# Mutating a minibinder against ribosomal protein bS16

An asparagine projecting from a helix of the target, bacterial small ribosomal subunit protein bS16, lay at the heart of the site covered by a 91-residue minibinder. All structures and binding effects described here, however plausible, were computed rather than measured.

Target sequence: MAVKIRLKRMGSKRNPFYRIVVADSRSPRDGRSIEQIGTYNPVVNPVEVKIDEEKALDWMSKGAKPSDTVRNLFSNEGIMKKFHEQKNSK

Starting binder: DDEDEADEELEEEPFGTLAGFLFMIRGQIQDVRYAPGLPEAERRALLAEFREIRRILRRAGADLSAEVSRRQYRRYRRARRRLRRRRRRYQ

The two are predicted to dock like this:
Amino acid sequence: MAVKIRLKRMGSKRNPFYRIVVADSRSPRDGRSIEQIGTYNPVVNPVEVKIDEEKALDWMSKGAKPSDTVRNLFSNEGIMKKFHEQKNSK
Amino acid sequence: DDEDEADEELEEEPFGTLAGFLFMIRGQIQDVRYAPGLPEAERRALLAEFREIRRILRRAGADLSAEVSRRQYRRYRRARRRLRRRRRRYQ
Repeated sequence: MAVKIRLKRMGSKRNPFYRIVVADSRSPRDGRSIEQIGTYNPVVNPVEVKIDEEKALDWMSKGAKPSDTVRNLFSNEGIMKKFHEQKNSK
Repeated sequence: DDEDEADEELEEEPFGTLAGFLFMIRGQIQDVRYAPGLPEAERRALLAEFREIRRILRRAGADLSAEVSRRQYRRYRRARRRLRRRRRRYQ
């Protein structure tokens, strides 16, 4: 089972926001996600990002692959740094 | 060739404004800085490219609600695709 972490667009055209979700890569784009682990609101200043760091690290440790955009968000939050340090320092 | 491989897996609009774009560039810089296994020469080249894109945008002093220019977006996407290819090789 290939598991990915990706953005799912929510909200209206004038006030979009995104959920950060874990999903089976084989699921349809409009299908159910396994779990939501955060949100991203790009229309506020400063930009708002909320991520459950513990869940993000746990899913990635199990092999979940973040999309390029989600990995960017994780890097902004220091999550990718922590993930790489945990994986490489052992 | 890589420009012709636009696919559905790329999430194009999480930064439809300059503010969002600068935020995403910051994330790319952190991603490259701490990526494991990336040869130092490759790390420096990618950092230089993302930092240069950021510098150009900051120098413009544009309204942060303005849309990202097509040229800067394509340059950013090319650098991001380069990072993805390198990361695959060095995982």

That asparagine, Asn72, and its neighbours Ser75 and Asn76 faced the binder's second helix. The binder's first helix met target Tyr40, while its fourth reached target Asp68 and Arg71. Each variant was made by mutating the incumbent, the best binder so far, and was compared with it.

## Pro14Ser/Gly27Ala/Gln28Tyr

Binder Pro14 rested against target Tyr40 and Thr69. In the second helix, Gly27 formed a backbone hydrogen bond with target Asn76, and Gln28 touched target Asn72. The mutated interface was predicted to be far less stable. No reliable bound arrangement emerged, so crowding at position 27 was only one possible cause.

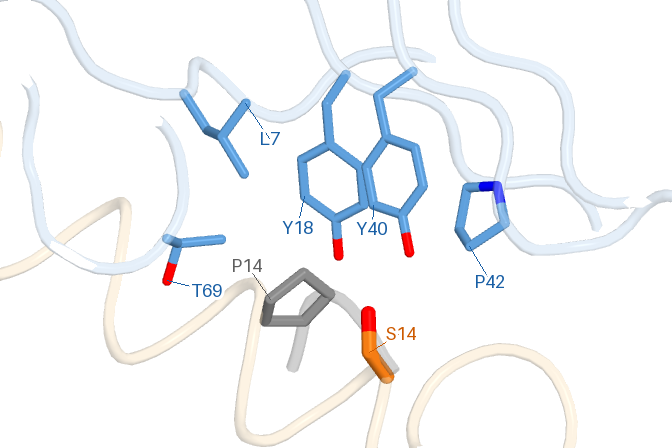
Pro14Ser laid onto the earlier pose near target Tyr40 and Thr69, with the old side chain gray, the new one orange and target residues blue. The close-ups each come from a single predicted structure, whose polar contacts are dashed; some don't hold up in repeat predictions, and the text doesn't count them.

## Phe23Trp/Met24Leu/Gly27Gln

Binder Phe23 nestled among target Tyr40, Val47, Val49 and Leu73, Met24 met target Tyr40, Asn72 and Leu73, and Gly27 adjoined target Asn76. Modelled binding showed a large loss relative to the incumbent. The binder could not be placed confidently; perhaps larger side chains at 23 and 27 kept its helix from seating.

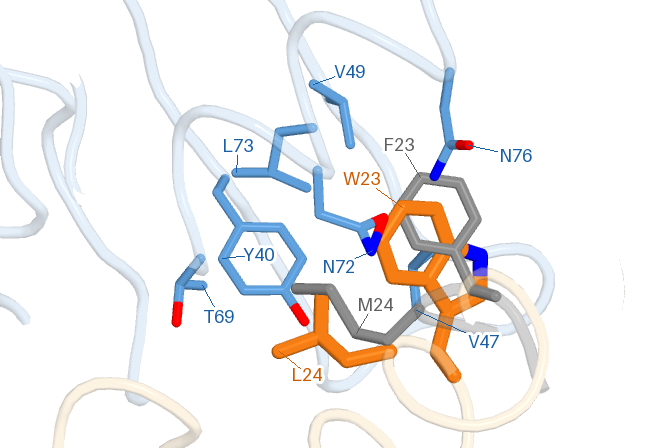
Phe23Trp and Met24Leu with target Tyr40, Val47, Val49 and Asn72.

## Glu12Lys/Ala35Glu/Val68Leu

Glu12 in the binder's first helix, Ala35 in a loop and Val68 in the fourth helix all lacked steady target contacts. With these mutations, the binder was predicted to grip better, and it became the incumbent. The pose shifted: binder Gln28 gained a hydrogen bond to target Asn72, and Asp31 lost its salt bridge to target Arg71. Of the new residues, only Glu35 even grazed the target, leaving the gain without a clear source.

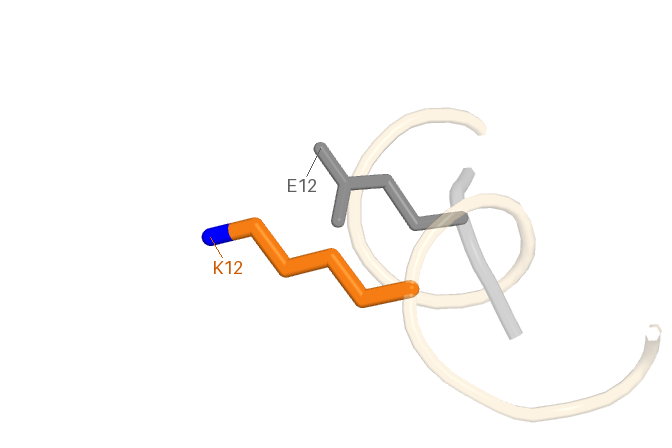
Glu12Lys, with the old binder laid onto the new pose.

## Glu5Thr

Glu5, in the binder's opening loop, had no lasting target partner. Under this mutation, computed affinity held steady, and the incumbent stayed. Thr5 hydrogen-bonded to target Arg29, but such a bond from a loop may barely repay the cost of displacing water and restricting motion.

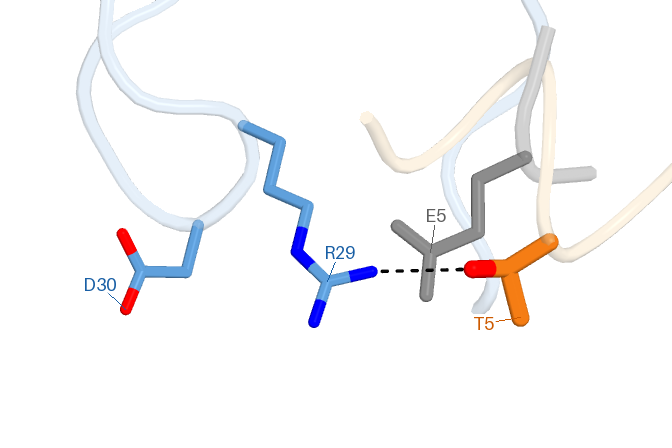
Glu5Thr with target Arg29 and Asp30.

## Asp4Ser/Met24Asn/Arg80Lys

Binder Asp4 had no steady contact, Met24 lay against target Tyr40, Asn72 and Leu73, and Arg80 touched target Asp68. This variant's predicted affinity sank below the incumbent's. Asn24 hydrogen-bonded to target Asn72 but lost methionine's packing, Lys80 left the target, and binder Gln28 and Tyr76 released Asn72. A new polar bond apparently could not cover those losses.

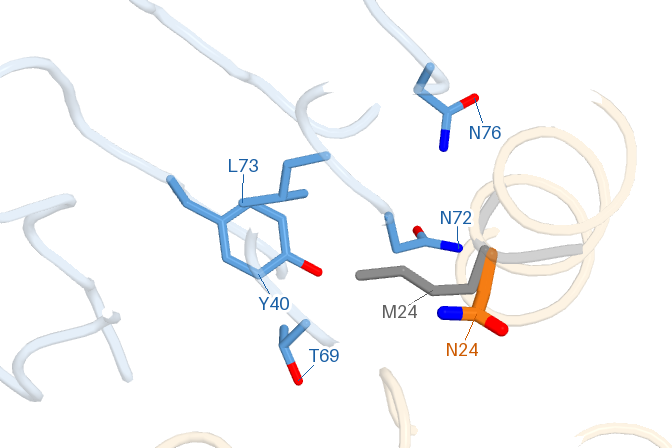
Met24Asn with target Tyr40, Asn72 and Leu73.

## Met24Glu/Arg26His/Asp31Leu

Along the second helix, Met24 covered target Tyr40, Asn72 and Leu73, Arg26 hydrogen-bonded to target Asn76, and Asp31 engaged target Arg71 and Ser75. The variant was modelled as binding less strongly than the incumbent. Glu24 only brushed target Asn72, while His26 and Leu31 kept contact without the original hydrogen bonds. Lost packing and lost polar pairing may both have contributed.

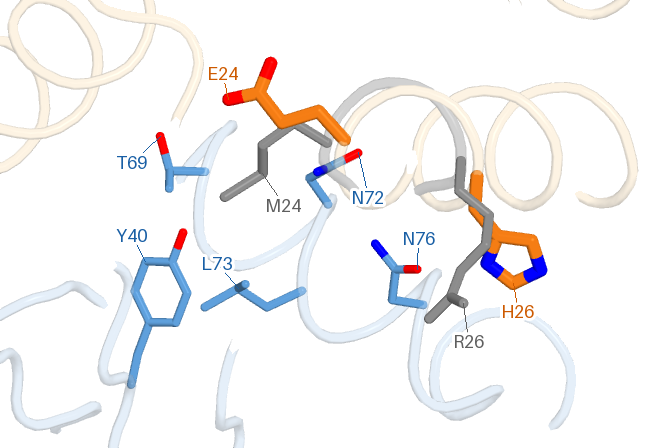
Met24Glu and Arg26His with target Tyr40, Asn72 and Asn76.

## Gly20Tyr/Arg26Ser/Pro36Asn

Binder Gly20 skimmed target Val47, Arg26 bonded to target Asn76, and the loop residue Pro36 leaned on target His84. The resulting interface was predicted to be much less stable. Ser26 kept the bond, but Tyr20 and Asn36 made only glancing contacts, and the shifted binder lost hydrogen bonds to target Asn72 and Ser75. Added bulk or a loosened loop may have displaced the helix.

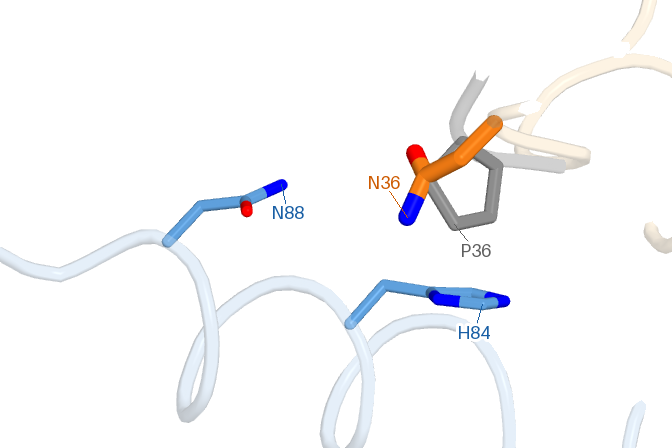
Pro36Asn with target His84 and Asn88.

## Tyr34Gln

Tyr34, at the end of the binder's second helix, lay against target Lys81. Computed binding showed a loss relative to the incumbent. Gln34 found no steady partner, suggesting that a broad aromatic face suited lysine's long hydrocarbon stem better than a flexible amide did.

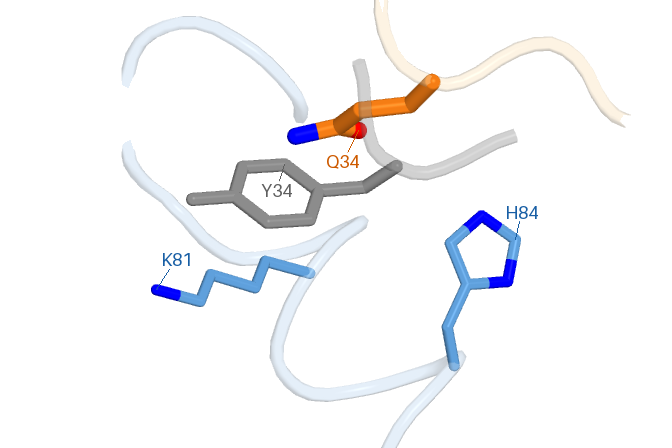
Tyr34Gln with target Lys81 and His84.

## Asp4Ser/Asp7Ala/Arg87Gln

Binder Asp4 lacked a partner, Asp7 grazed target Ser67, and Arg87 pressed against target Arg71 despite their shared positive charge. This binder was predicted to grip worse. Gln87 replaced the like-charge pairing with a hydrogen bond, yet binder Gln28 and Tyr76 lost hold of target Asn72. Those losses may have outweighed any local relief.

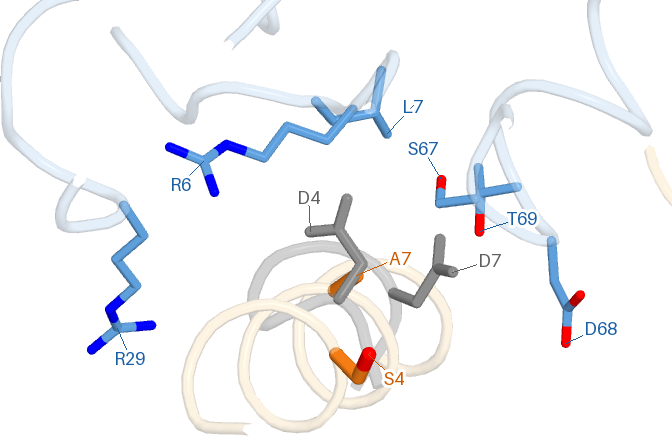
Asp7Ala and Asp4Ser with target Arg6, Arg29 and Ser67.

## Glu3Tyr/Gly20Glu/Tyr34Glu

Binder Glu3 and Gly20 lightly touched target Arg29 and Val47, respectively, while Tyr34 met target Lys81. Under these mutations, predicted affinity went down sharply. Tyr3 made no steady contact, Glu20 lay on target Pro42, and Glu34 still reached target Lys81. Placing charge against nonpolar proline and removing the ring at 34 were both plausible costs.

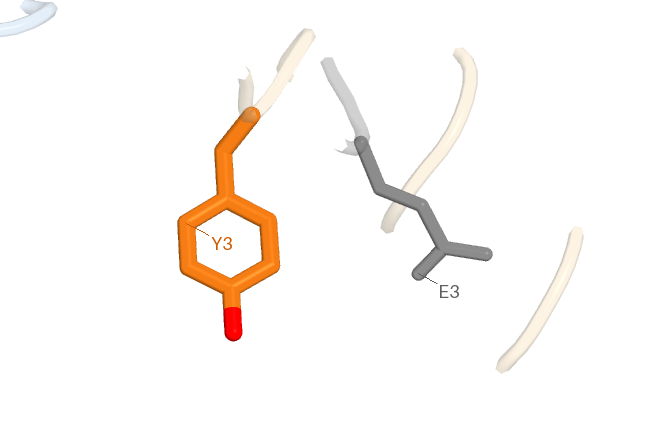
Glu3Tyr, with no target residue close enough to draw.

## Pro14Val

In the incumbent, Pro14 only brushed target Pro42. The variant's expected affinity rose above the incumbent's, and Val14 was carried forward. It settled against target Tyr40 and Pro42, while binder Glu13 gained contact with target Pro16 and a hydrogen bond to target Tyr18. Branched, nonpolar valine probably fitted this patch better, and removing proline may have let the first helix adjust.

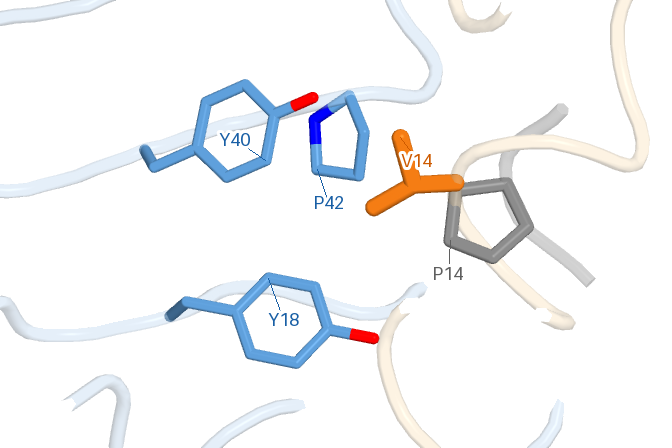
Pro14Val with target Tyr18, Tyr40 and Pro42.

## Phe21Leu

Phe21 belonged to the binder's second helix but had no steady target contact. The variant was predicted to bind less strongly than the incumbent. Leu21 made no contact either, so the interface offered no explanation; the ring may have supported the binder's own fold.

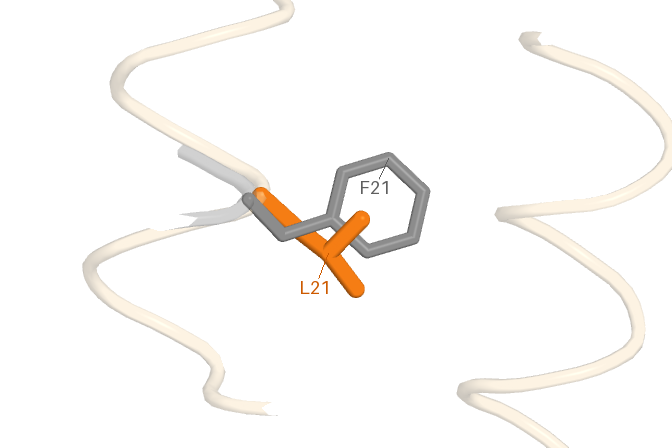
Phe21Leu, with no target residue near enough to show.

## Glu3Asp/Asp7Met/Gly27Asp

Binder Glu3 touched target Arg6, Asp7 skimmed target Leu7, Ser67 and Thr69, and Gly27 sat lightly against target Asn72, Ser75 and Asn76. The modelled interface became far less stable. No dependable pose was found, as with both earlier replacements of Gly27. That pattern suggested too little room for a side chain, although other mutations were present each time.

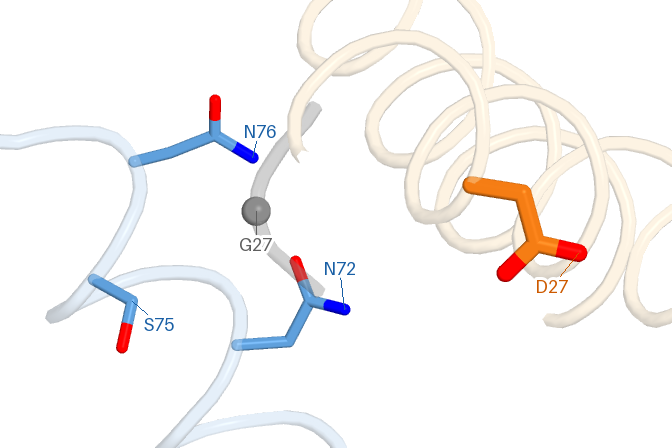
Gly27Asp laid onto the earlier pose beside target Asn72, Ser75 and Asn76.

## Gln30Glu

Binder Gln30, in the second helix, rested on target Ser75. Predicted binding showed parity with the incumbent, which was retained. The similarly shaped Glu30 kept the contact, suggesting that the added charge mattered little here.

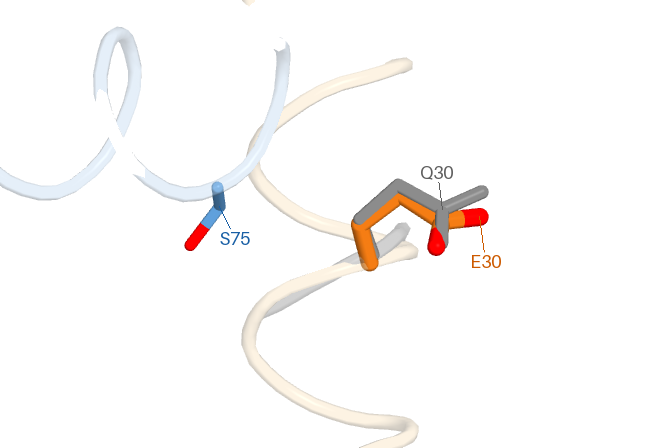
Gln30Glu with target Ser75.

## Gln30Leu/Tyr34Arg/Tyr76Phe

Binder Gln30 and Tyr34 touched target Ser75 and Lys81, respectively, and Tyr76 reached from the fourth helix to hydrogen-bond with target Asn72. This binder's computed grip was far worse. Leu30 preserved its contact, but Phe76, lacking the hydroxyl, lost its bond. Arg34 lay against target Lys81 and His84, where repulsion from the lysine may have added a penalty.

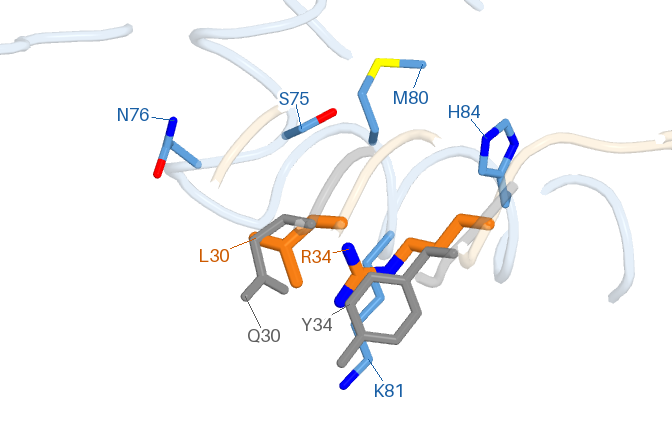
Tyr34Arg and Gln30Leu with target Ser75, Lys81 and His84.

## Met24Tyr/Gln30Glu/Tyr34Phe

Binder Met24 by now lay on target Thr69 and Asn72, Gln30 on target Ser75, and Tyr34 on target Lys81. Predicted affinity went up, and all three mutations entered the incumbent. Each new residue kept the same partners, and binder Ala19 reached target Asn45. Since Gln30Glu alone had been neutral, the aromatic changes were the likelier contributors. Binder Tyr76 lost its bond to target Asn72, so that bond appeared dispensable here.

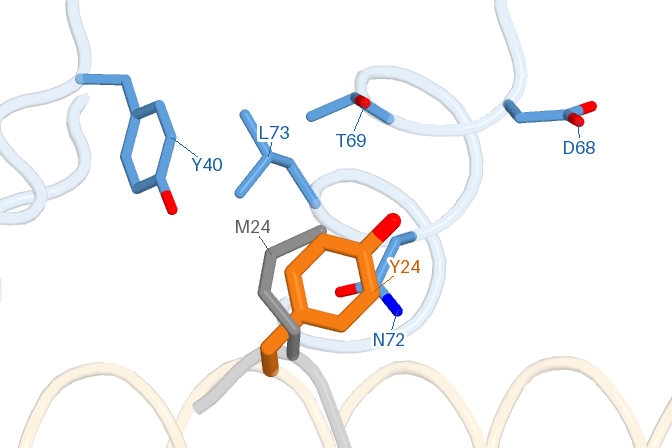
Met24Tyr with target Tyr40, Thr69 and Asn72.

## Tyr24Met

This reversion removed the ring of binder Tyr24 from target Thr69 and Asn72. Expected affinity fell below the incumbent's. Met24 held target Asn72 but not Thr69, and binder Leu10 and Ala19 lost contact with target Leu7 and Asn45, respectively. The single change isolated a benefit of tyrosine, whose rigid ring perhaps steadied the wider interface.

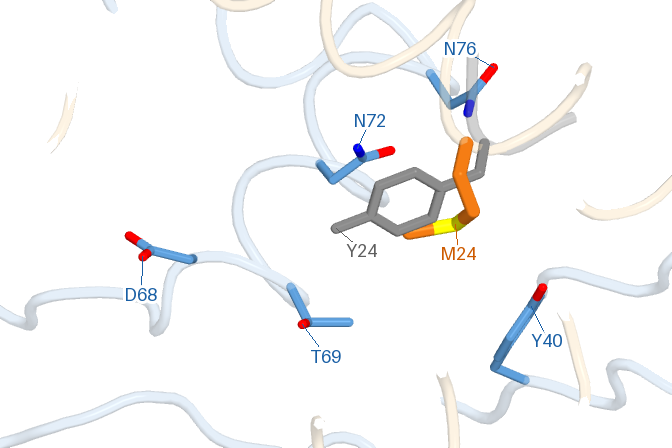
Tyr24Met with target Tyr40, Thr69 and Asn72.

## Leu64Val

Leu64 occupied a binder loop with no lasting target contact. The variant was modelled as binding about as strongly as the incumbent and was not adopted. Val64 also stayed off the target. Elsewhere, binder Glu9 met target Arg9 while Val14 left target Tyr40, changes that may have offset each other.

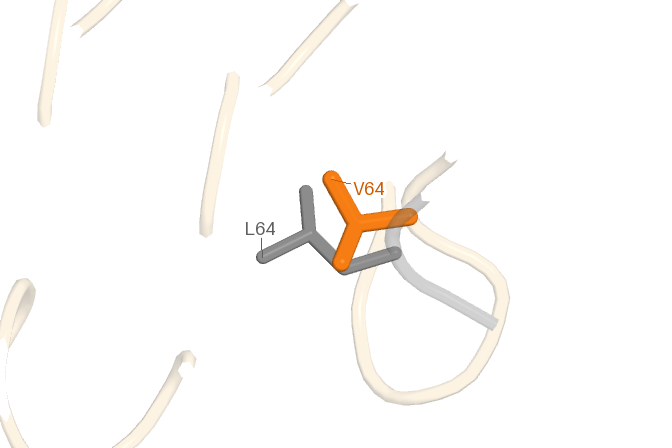
Leu64Val, with no target residue within drawing range.

## Glu5Tyr/Ala6Ile/Arg84Asn

Binder Glu5 and Ala6 had no steady partners, whereas Arg84 in the fourth helix formed a salt bridge with target Asp68. The mutated interface was predicted to be much less stable. Asn84 offered only a neutral hydrogen bond, Ile6 grazed target Thr69, and binder Leu10 left target Leu7. Losing the charge pair was a likely cause, though it was not tested alone.

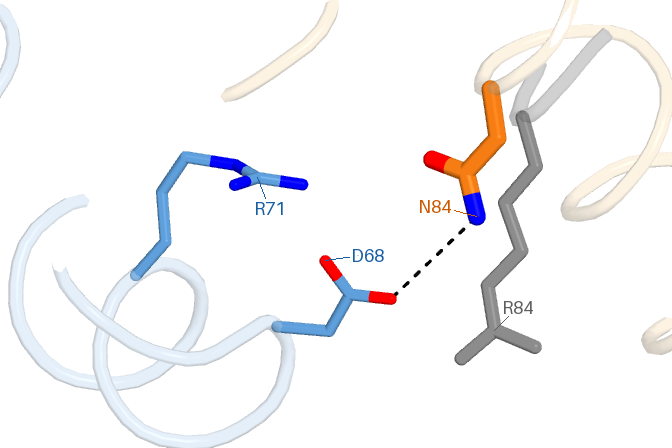
Arg84Asn with target Asp68 and Arg71.

## The resulting design

The best design was the Met24Tyr/Gln30Glu/Tyr34Phe variant, which also carried Glu12Lys/Ala35Glu/Val68Leu and Pro14Val. It was predicted to bind far better than the start, with a confidently modelled interface.

Final binder: DDEDEADEELEKEVFGTLAGFLFYIRGQIEDVRFEPGLPEAERRALLAEFREIRRILRRAGADLSAELSRRQYRRYRRARRRLRRRRRRYQ

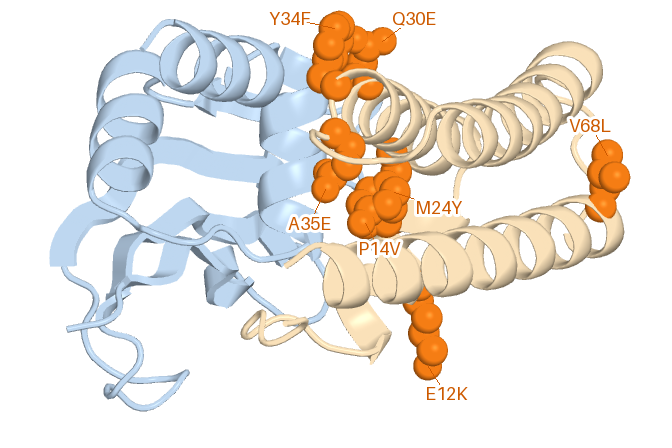
The final complex, with the target pale blue, the binder pale orange and side chains that differ from the start as orange spheres.

## What bS16 wanted from a binder

The predictions favored a helix lying close along target Asn72, Ser75 and Asn76, with glycine at binder position 27 and aromatic residues to either side. Binder Phe23 covered target Val47 and Val49, Tyr24 covered target Thr69 and Asn72, and a ring at 34 met target Lys81. Single mutations supported tyrosine at 24, an aromatic at 34, valine at 14 against target Tyr40, and phenylalanine at 21 despite its lack of target contact.

Polar contacts surrounded this packing, though their contributions were not isolated. Binder Arg26 and Asp31 hydrogen-bonded to target Asn76 and Ser75, and binder Glu3, Glu13 and Arg84 formed salt bridges with target Lys4, Arg9 and Asp68, respectively. Binder position 30 accepted glutamine or glutamate.

The predictions, mostly from combined mutations, argued against replacing binder Gly20 or Gly27, putting asparagine or glutamate at 24, removing the ring at 34, or neutralizing Arg84. They generally favored preserving close packing over trading it for a new hydrogen bond.